The target is a lysozyme inhibitor LprI-like N-terminal domain-containing protein from Sphingobium.

Target sequence: MPVSAYAASCDAPRNGFDNVYCFAKVYMDLDRQLNENYVALMKLLNPAQKQVLRDGQRGWIAARDKQCYRSEGNSNAVNIDCALSTTRGRIQFLSDRLAECRGTGCNLSKLGRVGDS

Starting nanobody, numbered sequentially along the chain: QVQLVESGGGLVQAGGSLRLSCAASGITGRLVATGWYRQAPGKERELVAGIIDLLNGTYYADSVKGRFTISRDNAKNTVYLQMNSLKPEDTAVYYCAALIDSRGLEPYWGQGTQVTVSS

Computed backbone of the complex, before any changes:
């Protein structure tokens, strides 16, 4: 059997494997963007502000987990569309905070927010 | 090289249970997703259950919810599929698959293990 017979496709997902593969590609890109925005923002912050952002990010992760996961016995089922949507929102939130820090100055009250802008 | 070795398949009567194992070795990148897929004769390979490692969450096909459970033993690099309340419709070759990110996101497949559920 040729190796390409089981190659994943995102142009025309045809099965559950393609859907998981496509989710993974998109999410890895979003996760990379999230980290890039976080690191860039951290570089502009003093130690107290860094702690505020760390706490906010941990709170966001907890909120995302509450929103996108459901406990089913010993399983922790995840809604992948929810994970994509919430991550996109957080990327934008961090991008907005980055623009503020580079512009008029970091707003400490917004910096620690768990929800999106 | 990444190797996935399935075991635990066999013949079982309807209503019975089986536990499949997928032992992984040679992983040199980031594990992104691990799962079980099955293919019955004349049918497309379908997702049965998965661990979405990126999210530390699980996913089940509707047809197996409540009957099958996926789990992982990180110390052994082994993923399990506990299959309870088996039905003849569960008869298939079961494949373990992993998505690993190293120099790009690459799928890896095991050779499969036969599960046959008799009525």

All structures and effects described here are computational predictions for the binding interface, not measurements.

## Mutant 1

What do N56D and L105Y do to the starting design? The binder's N56, in CDR2, only grazes target Y69 and N76, while its L105, in CDR3, rests against target Y21.

Predicted affinity decreases sharply, and the starting design remains the running best. The mutant cannot be placed reliably on the target, so it is unclear whether the new charge or the larger ring is responsible.

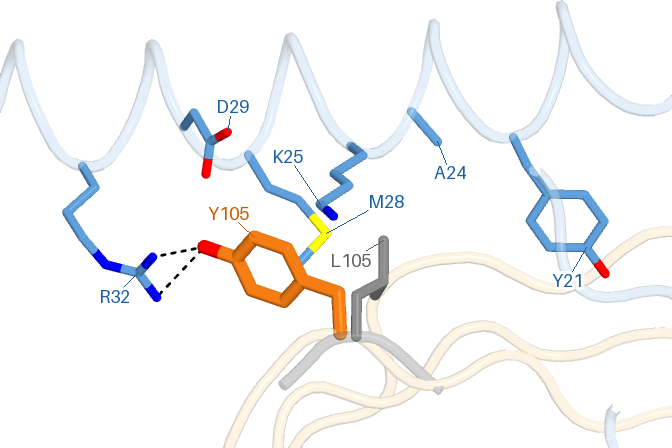
Close-up of L105Y near target Y21, A24, K25 and M28, with the old side chain gray, the new one orange and target residues blue. These views use one predicted model apiece and draw its polar contacts as dashes; the text counts only contacts that most of the models share.

## Mutant 2

What happens with two glycines in CDR2, L54G and N56G? The binder's L54 lies against target A24, Y27 and M28, and its N56 makes only glancing contact.

The pair is predicted to be strongly deleterious, and no dependable complex emerges. Glycine removes the leucine's nonpolar surface and makes the loop more flexible, either of which could cost affinity.

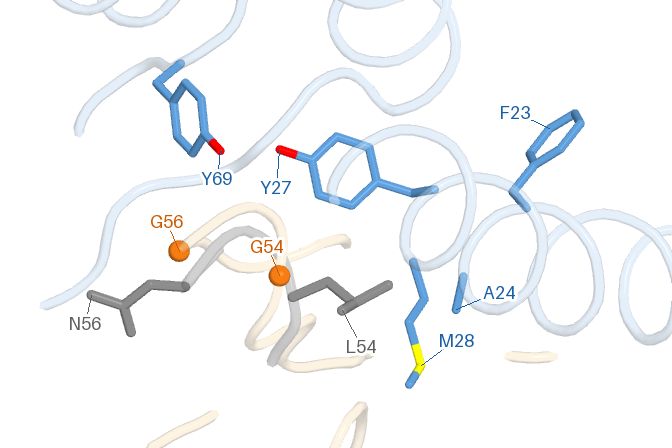
L54G and N56G, shown with target A24, Y27, M28 and Y69.

## Mutant 3

How does the binder respond to L55E and G57S? Its L55 sits among target F23, Y27, V78 and A83 and forms a backbone hydrogen bond to target Y69. Its G57 brushes target Y69, N76 and V78.

This mutant is predicted to bind far more weakly, with an uncertain position on the target. Burying a charged glutamate among nonpolar groups is a plausible cause, though the serine may contribute.

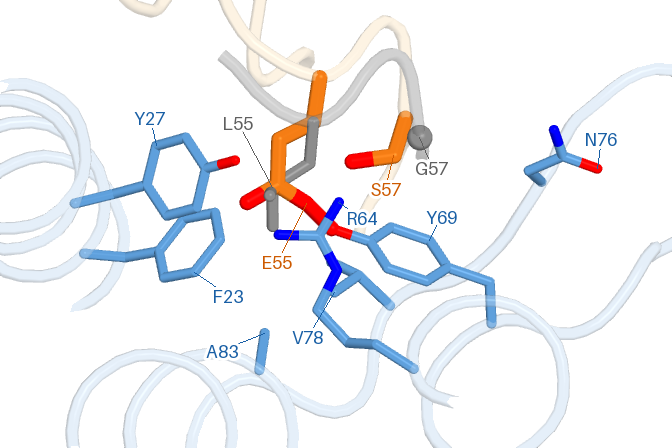
L55E and G57S, shown with target F23, Y27, Y69 and V78.

## Mutant 4

What follows from L54Y and L55S? These neighboring binder leucines share target Y27, with L54 also reaching target A24 and M28, and L55 reaching target F23, V78 and A83.

The changes are expected to reduce affinity greatly, and the model finds no convincing arrangement. Serine is probably too small and polar to replace leucine here, and tyrosine may fit poorly beside it.

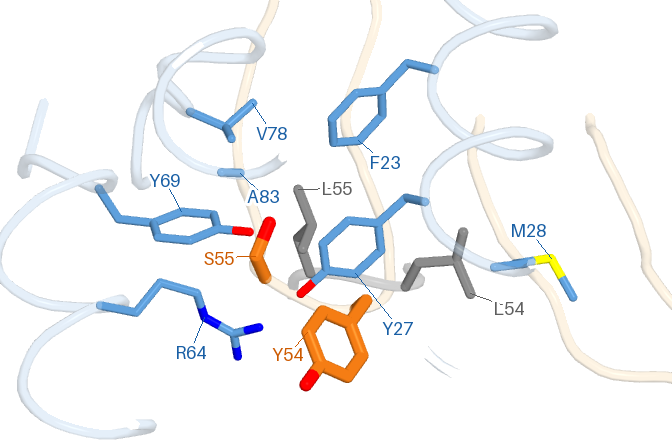
L54Y and L55S, shown with target F23, Y27, M28 and V78.

## Mutant 5

What is the effect of G57A with P107V? The binder's G57 lies at the edge of target Y69, N76 and V78, and its P107, in CDR3, touches target F17.

The result is a much poorer predicted binder. Both changes are modest in size, and without a trustworthy structure the contacts cannot explain the loss.

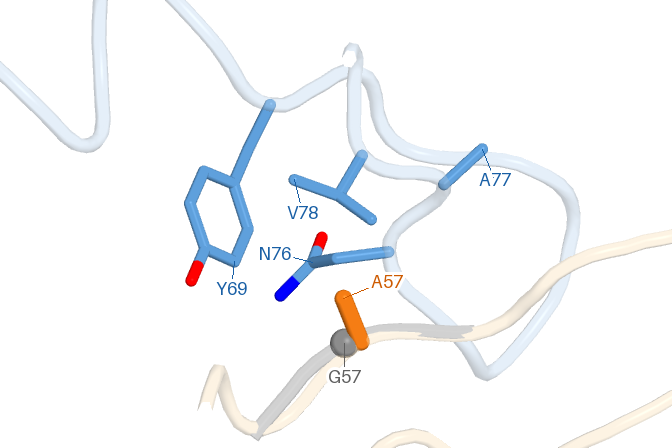
G57A, shown with target Y69, N76 and V78.

## Mutant 6

How do two methionines, L54M and L99M, compare with the leucines? The binder's L54 meets target A24, Y27 and M28, and its L99, in CDR3, meets target F17, V20 and Y21.

Predicted affinity decreases, so neither change is kept. The binder's M54 retains the leucine's partners, but its M99 loses target V20, which binder L47 now touches. Branched leucine may fill these spaces better than the more flexible methionine.

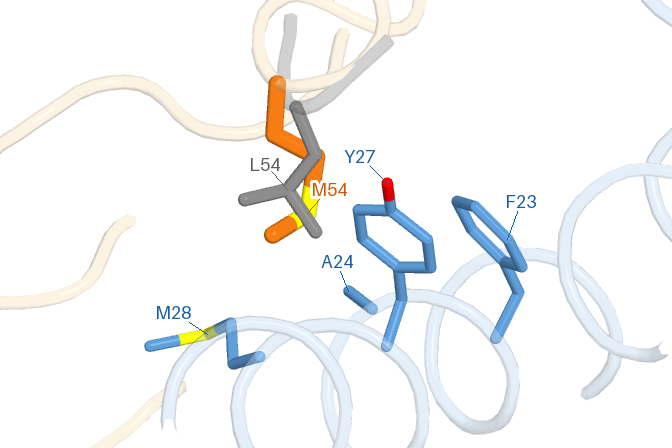
L54M, shown with target F23, A24, Y27 and M28.

## Mutant 7

What comes of pairing V32I with G57A? The binder's V32, in CDR1, contacts target M28, while its G57 skims target Y69, N76 and V78.

This pair is expected to reduce affinity severely, and no reliable binding mode appears. G57A is shared with mutant 5, which casts suspicion on it, but it is accompanied by another change both times.

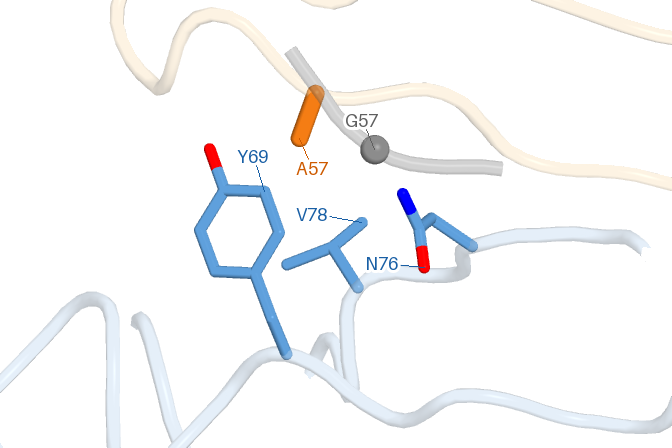
G57A beside target Y69, N76 and V78.

## Mutant 8

What do G57Y and T58K do in CDR2? Next to the lightly engaged G57, the binder's T58 forms backbone-to-backbone hydrogen bonds with target N76 and V78, and also bonds to the backbone of target N76.

The mutant is predicted to bind more weakly and is set aside. The binder shifts: its Y57 leans on target Y69, but its K58 finds no lasting partner. Binder L54 also loses target A24, and binder L55 loses target V78. The new ring contact apparently does not make up for these losses.

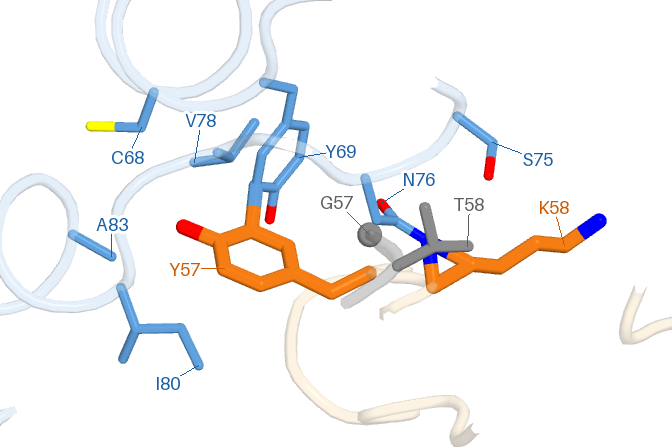
G57Y and T58K, shown with target Y69, N76 and V78.

## Mutant 9

How does the design fare with T58L and L99P? The binder's T58 bonds to the target backbone at N76 and V78, and its L99 covers target F17, V20 and Y21.

Predicted affinity falls steeply, and the complex cannot be modelled with confidence. Leucine lacks threonine's hydroxyl, while proline constrains the backbone and has less reach than leucine. Either could be at fault.

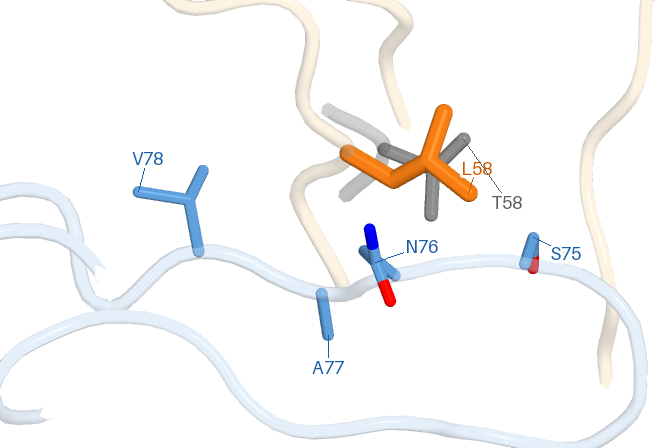
T58L, shown with target S75, N76 and V78.

## Mutant 10

What happens with I52W and D101E? The binder's I52, in CDR2, touches target F23, and its D101, in CDR3, touches target M28.

The pair is predicted to be beneficial, and this mutant becomes the running best. The binder's W52 spreads across target V20, F23, A24 and I80, while its E101 stays against target M28. Binder Y59 gains target V20, although binder L54 and L55 lose target A24 and V78, respectively. The broad indole ring probably covers this nonpolar patch better than isoleucine, but the two changes are not separated here.

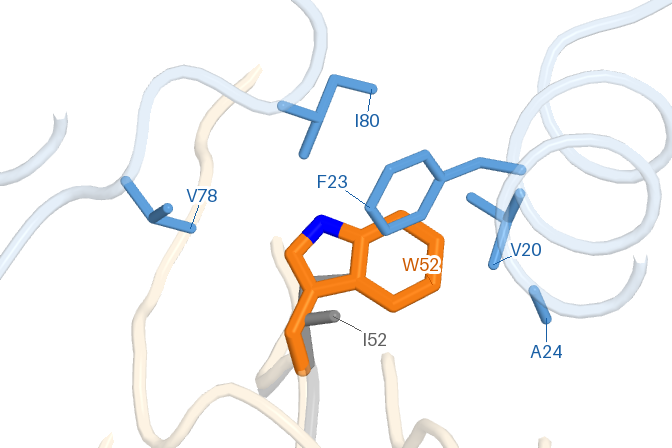
I52W, shown with target V20, F23, A24 and I80.

## Mutant 11

With W52 and E101 carried forward, what do G57F and L105M do? The binder's G57 still only skirts target Y69, N76 and V78, and its L105 now contacts target Y21, A24 and M28.

This is a far poorer predicted binder than the running best. Its F57 meets target C68 and Y69, its M105 keeps the leucine's partners, and its R30 gains contact with target M28 and a salt bridge to target D31. However, backbone hydrogen bonds disappear between binder L55 and target Y69, and between binder T58 and target N76 and V78. The new contacts may be too little compensation.

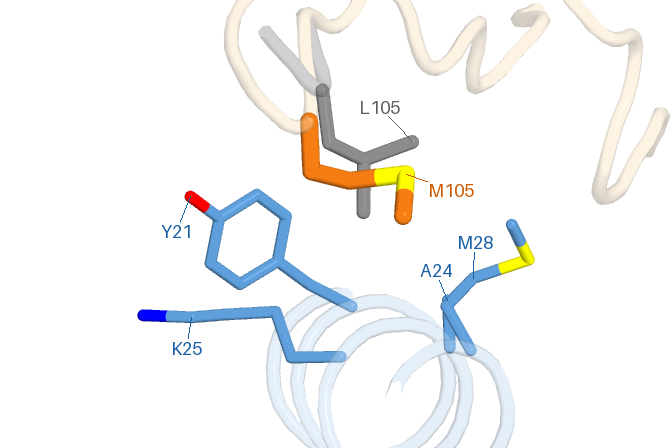
L105M, shown with target Y21, A24, K25 and M28.

## Mutant 12

What is the effect of L55T and L105Q? In the running best, binder L55 contacts target Y27 and A83 and keeps its backbone bond to target Y69. Binder L105 lies over target Y21, A24 and M28.

The changes are predicted to be highly deleterious, leaving the binder's placement unresolved. Both put polar groups where leucine meets largely nonpolar surface, a likely reason for the loss.

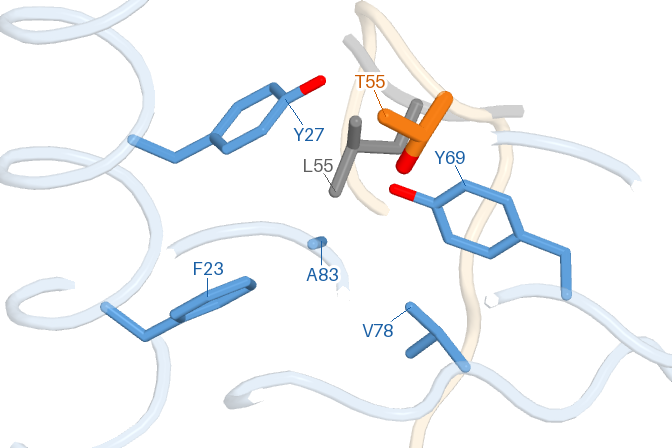
L55T, shown with target F23, Y27, Y69 and A83.

## Mutant 13

What follows from L31Y together with the reversion W52I? The binder's L31, in CDR1, has no consistent target contact, while its W52 spans target V20, F23, A24 and I80.

The mutant is expected to have reduced affinity, so W52 stays. Binder Y31 also finds no partner, and binder I52 merely grazes target V78. Binder L54 and L55 recover target A24 and V78, but binder Y37 and Y59 lose target F17 and V20. This points to the tryptophan as valuable, although an indirect effect of L31Y remains possible.

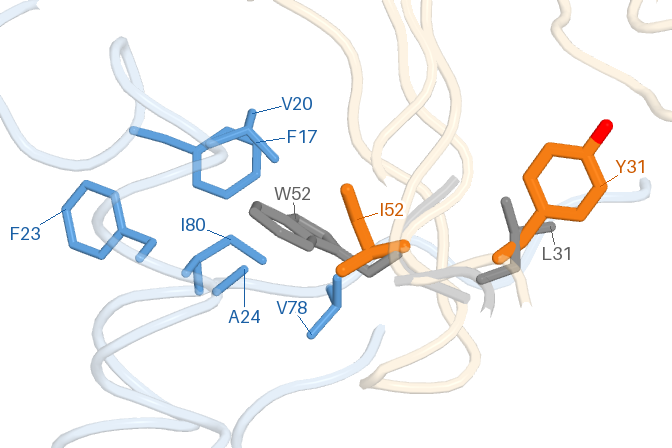
W52I and L31Y, shown with target V20, F23, A24 and V78.

## Mutant 14

What if W52I is combined with G57A? The binder's W52 covers the patch around target V20 and F23, and its G57 lightly touches target Y69, N76 and V78.

Predicted affinity decreases greatly, with no credible complex to inspect. Losing the indole probably hurts, and the larger drop than in mutant 13 adds to the doubts about alanine at binder position 57.

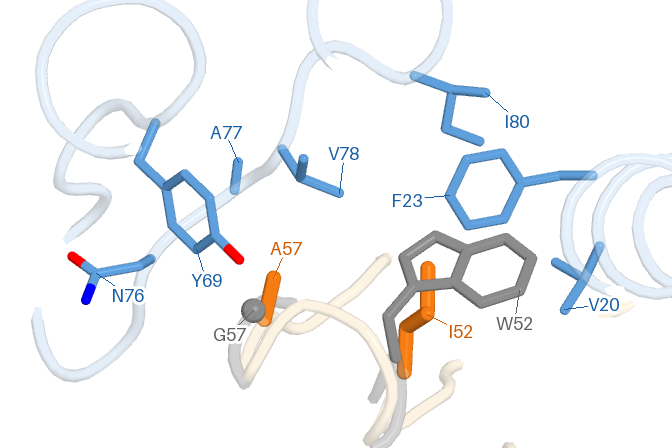
W52I and G57A, shown with target V20, F23, Y69 and V78.

## Mutant 15

How does the running best respond to L55G and L105H? Binder L55 sits against target Y27 and A83, and binder L105 against target Y21, A24 and M28.

It is predicted to bind much more weakly, and its orientation becomes uncertain. Glycine removes one nonpolar side chain and histidine replaces the other with a polar ring. As in mutant 12, either lost leucine could account for the result.

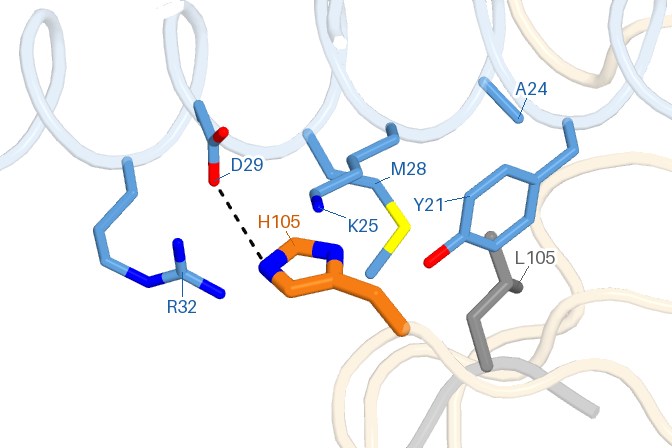
L105H, shown with target Y21, A24, K25 and M28.

## Mutant 16

What do R30W and A33L do in CDR1? The binder's R30 just reaches target M28, and its A33 just reaches target V20.

The pair is expected to reduce affinity drastically, and no well-defined complex forms in the model. The bulky replacements might crowd the interface or disturb the loop, but the slight original contacts offer no clear explanation.

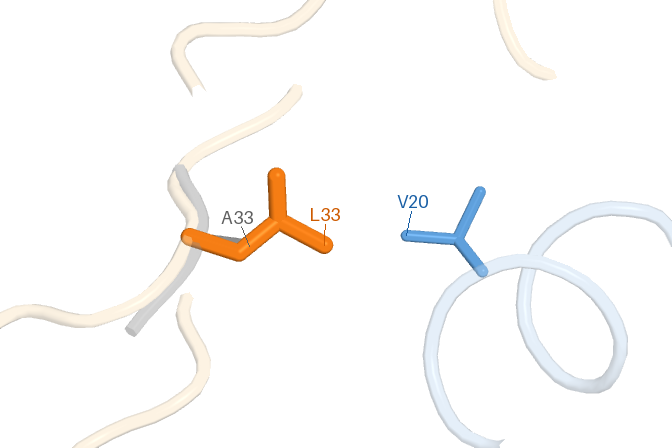
A33L, shown with target V20.

## Mutant 17

What comes of G57W with P107V? The binder's G57 brushes target Y69, N76 and V78, and its P107 rests on target F17.

This mutant is predicted to bind more tightly and becomes the running best, keeping both changes. Binder W57 nestles among target R64, D65, C68, Y69, V78 and A83 and hydrogen-bonds to target D65. Binder V107 keeps target F17 and adds target Y21. Binder R30 gains a salt bridge to target D31 and a bond to the backbone of target M28, though it nears the like-charged target R32.

Binder W52 loses target I80, and backbone bonds from binder L55 to target Y69 and binder T58 to target N76 are lost. Tryptophan may offset this by filling space and donating a hydrogen bond that phenylalanine cannot. P107V also appears in mutant 5, so its own contribution is uncertain.

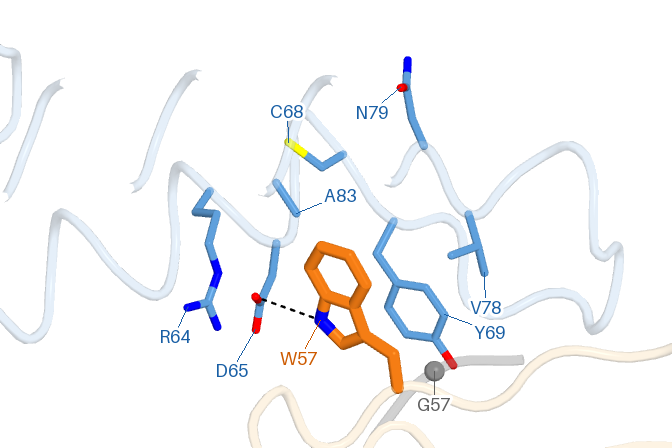
G57W, shown with target R64, D65, C68, Y69, V78 and A83.

## Mutant 18

How do W52F and L54I compare with the new running best? Binder W52 contacts target V20, F23 and A24, and binder L54 contacts target Y27, M28 and D31.

The pair is predicted to be roughly neutral and is not carried forward. Binder F52 holds target V20 and F23 but gives up A24, while binder I54 keeps the leucine's partners. Binder L99 loses target V20. Binder R30 loses both its bond to target M28 and its unfavorable approach to target R32. Keeping an aromatic ring and a branched nonpolar side chain seems to preserve most of the fit.

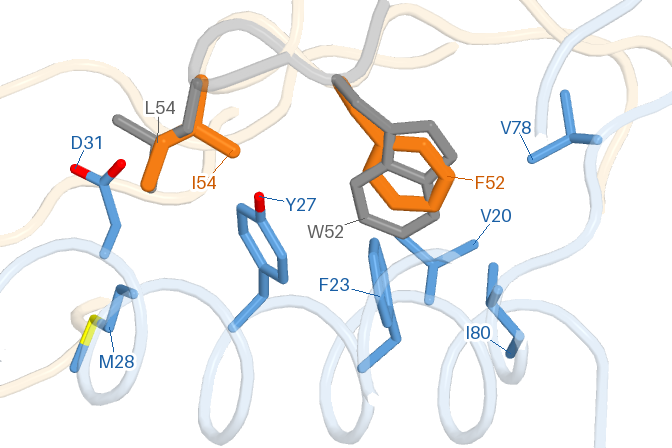
W52F and L54I, shown with target V20, F23, Y27, M28 and D31.

## Mutant 19

What happens with W57Y and Y59F? Binder W57 contacts target R64, D65, C68, Y69, V78 and A83, with a hydrogen bond to D65. Binder Y59 touches target V20.

Predicted affinity decreases dramatically, and the model gives no secure placement. Tyrosine may be unable to match the indole's shape and hydrogen-bond geometry, although removing the hydroxyl at binder position 59 could also matter.

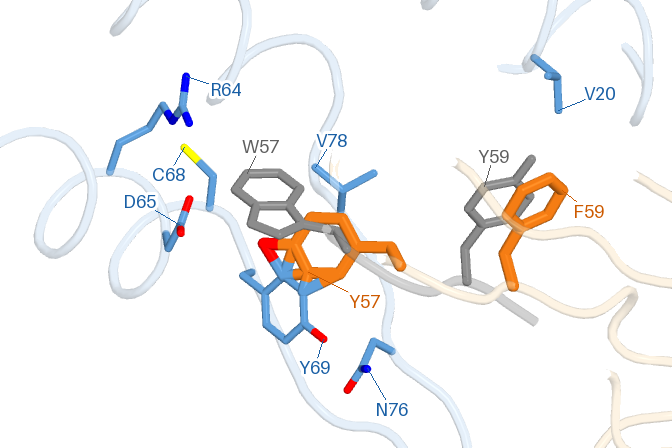
W57Y and Y59F, shown with target V20, D65, Y69 and V78.

## The overall best design

Mutant 17 is the best design, carrying I52W, G57W, D101E and P107V. It is a far better predicted binder than the start, and its interface is modelled with confidence.

Final sequence: QVQLVESGGGLVQAGGSLRLSCAASGITGRLVATGWYRQAPGKERELVAGIWDLLNWTYYADSVKGRFTISRDNAKNTVYLQMNSLKPEDTAVYYCAALIESRGLEVYWGQGTQVTVSS

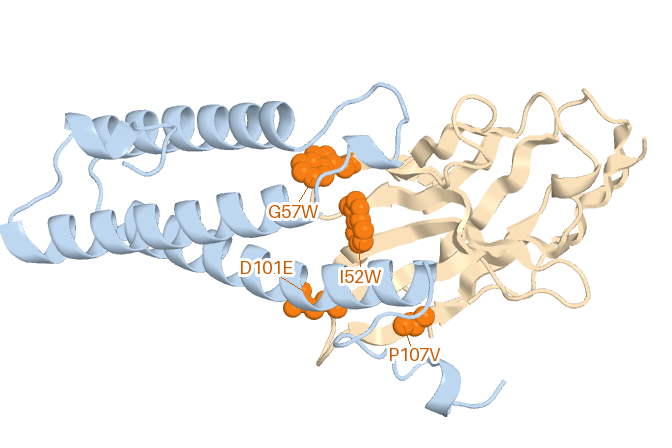
The whole final complex, with the target pale blue, the binder pale orange and side chains that differ from the start as orange spheres.

## What the predictions favor for this target

The predictions favor broad nonpolar coverage of the target's helical surface from F17 to M28. In CDR2, binder position 52 suits an aromatic ring over target V20 and F23, preferably tryptophan, with phenylalanine tolerated alongside L54I. Binder position 54 suits leucine or isoleucine against target Y27 and M28, and position 55 suits leucine against target F23 and Y27. At binder position 57, only tryptophan appears in an improved mutant, reaching the target region around D65, C68 and Y69.

In CDR3, binder L99, L105 and V107 together cover target F17, V20, Y21, A24 and M28, while binder framework residues Y37 and W109 also meet target F17. Polar contacts complete the modelled interface: binder T58 bonds to target Y69, and binder R30 and E101 form salt bridges with target D31 and R32, respectively.

The predictions disfavor small or polar residues at binder position 55, alanine at 57, bulky replacements at 30 and 33, and replacing T58, L99 or L105. Every mutant carries two changes, so these preferences are inferences from pairs.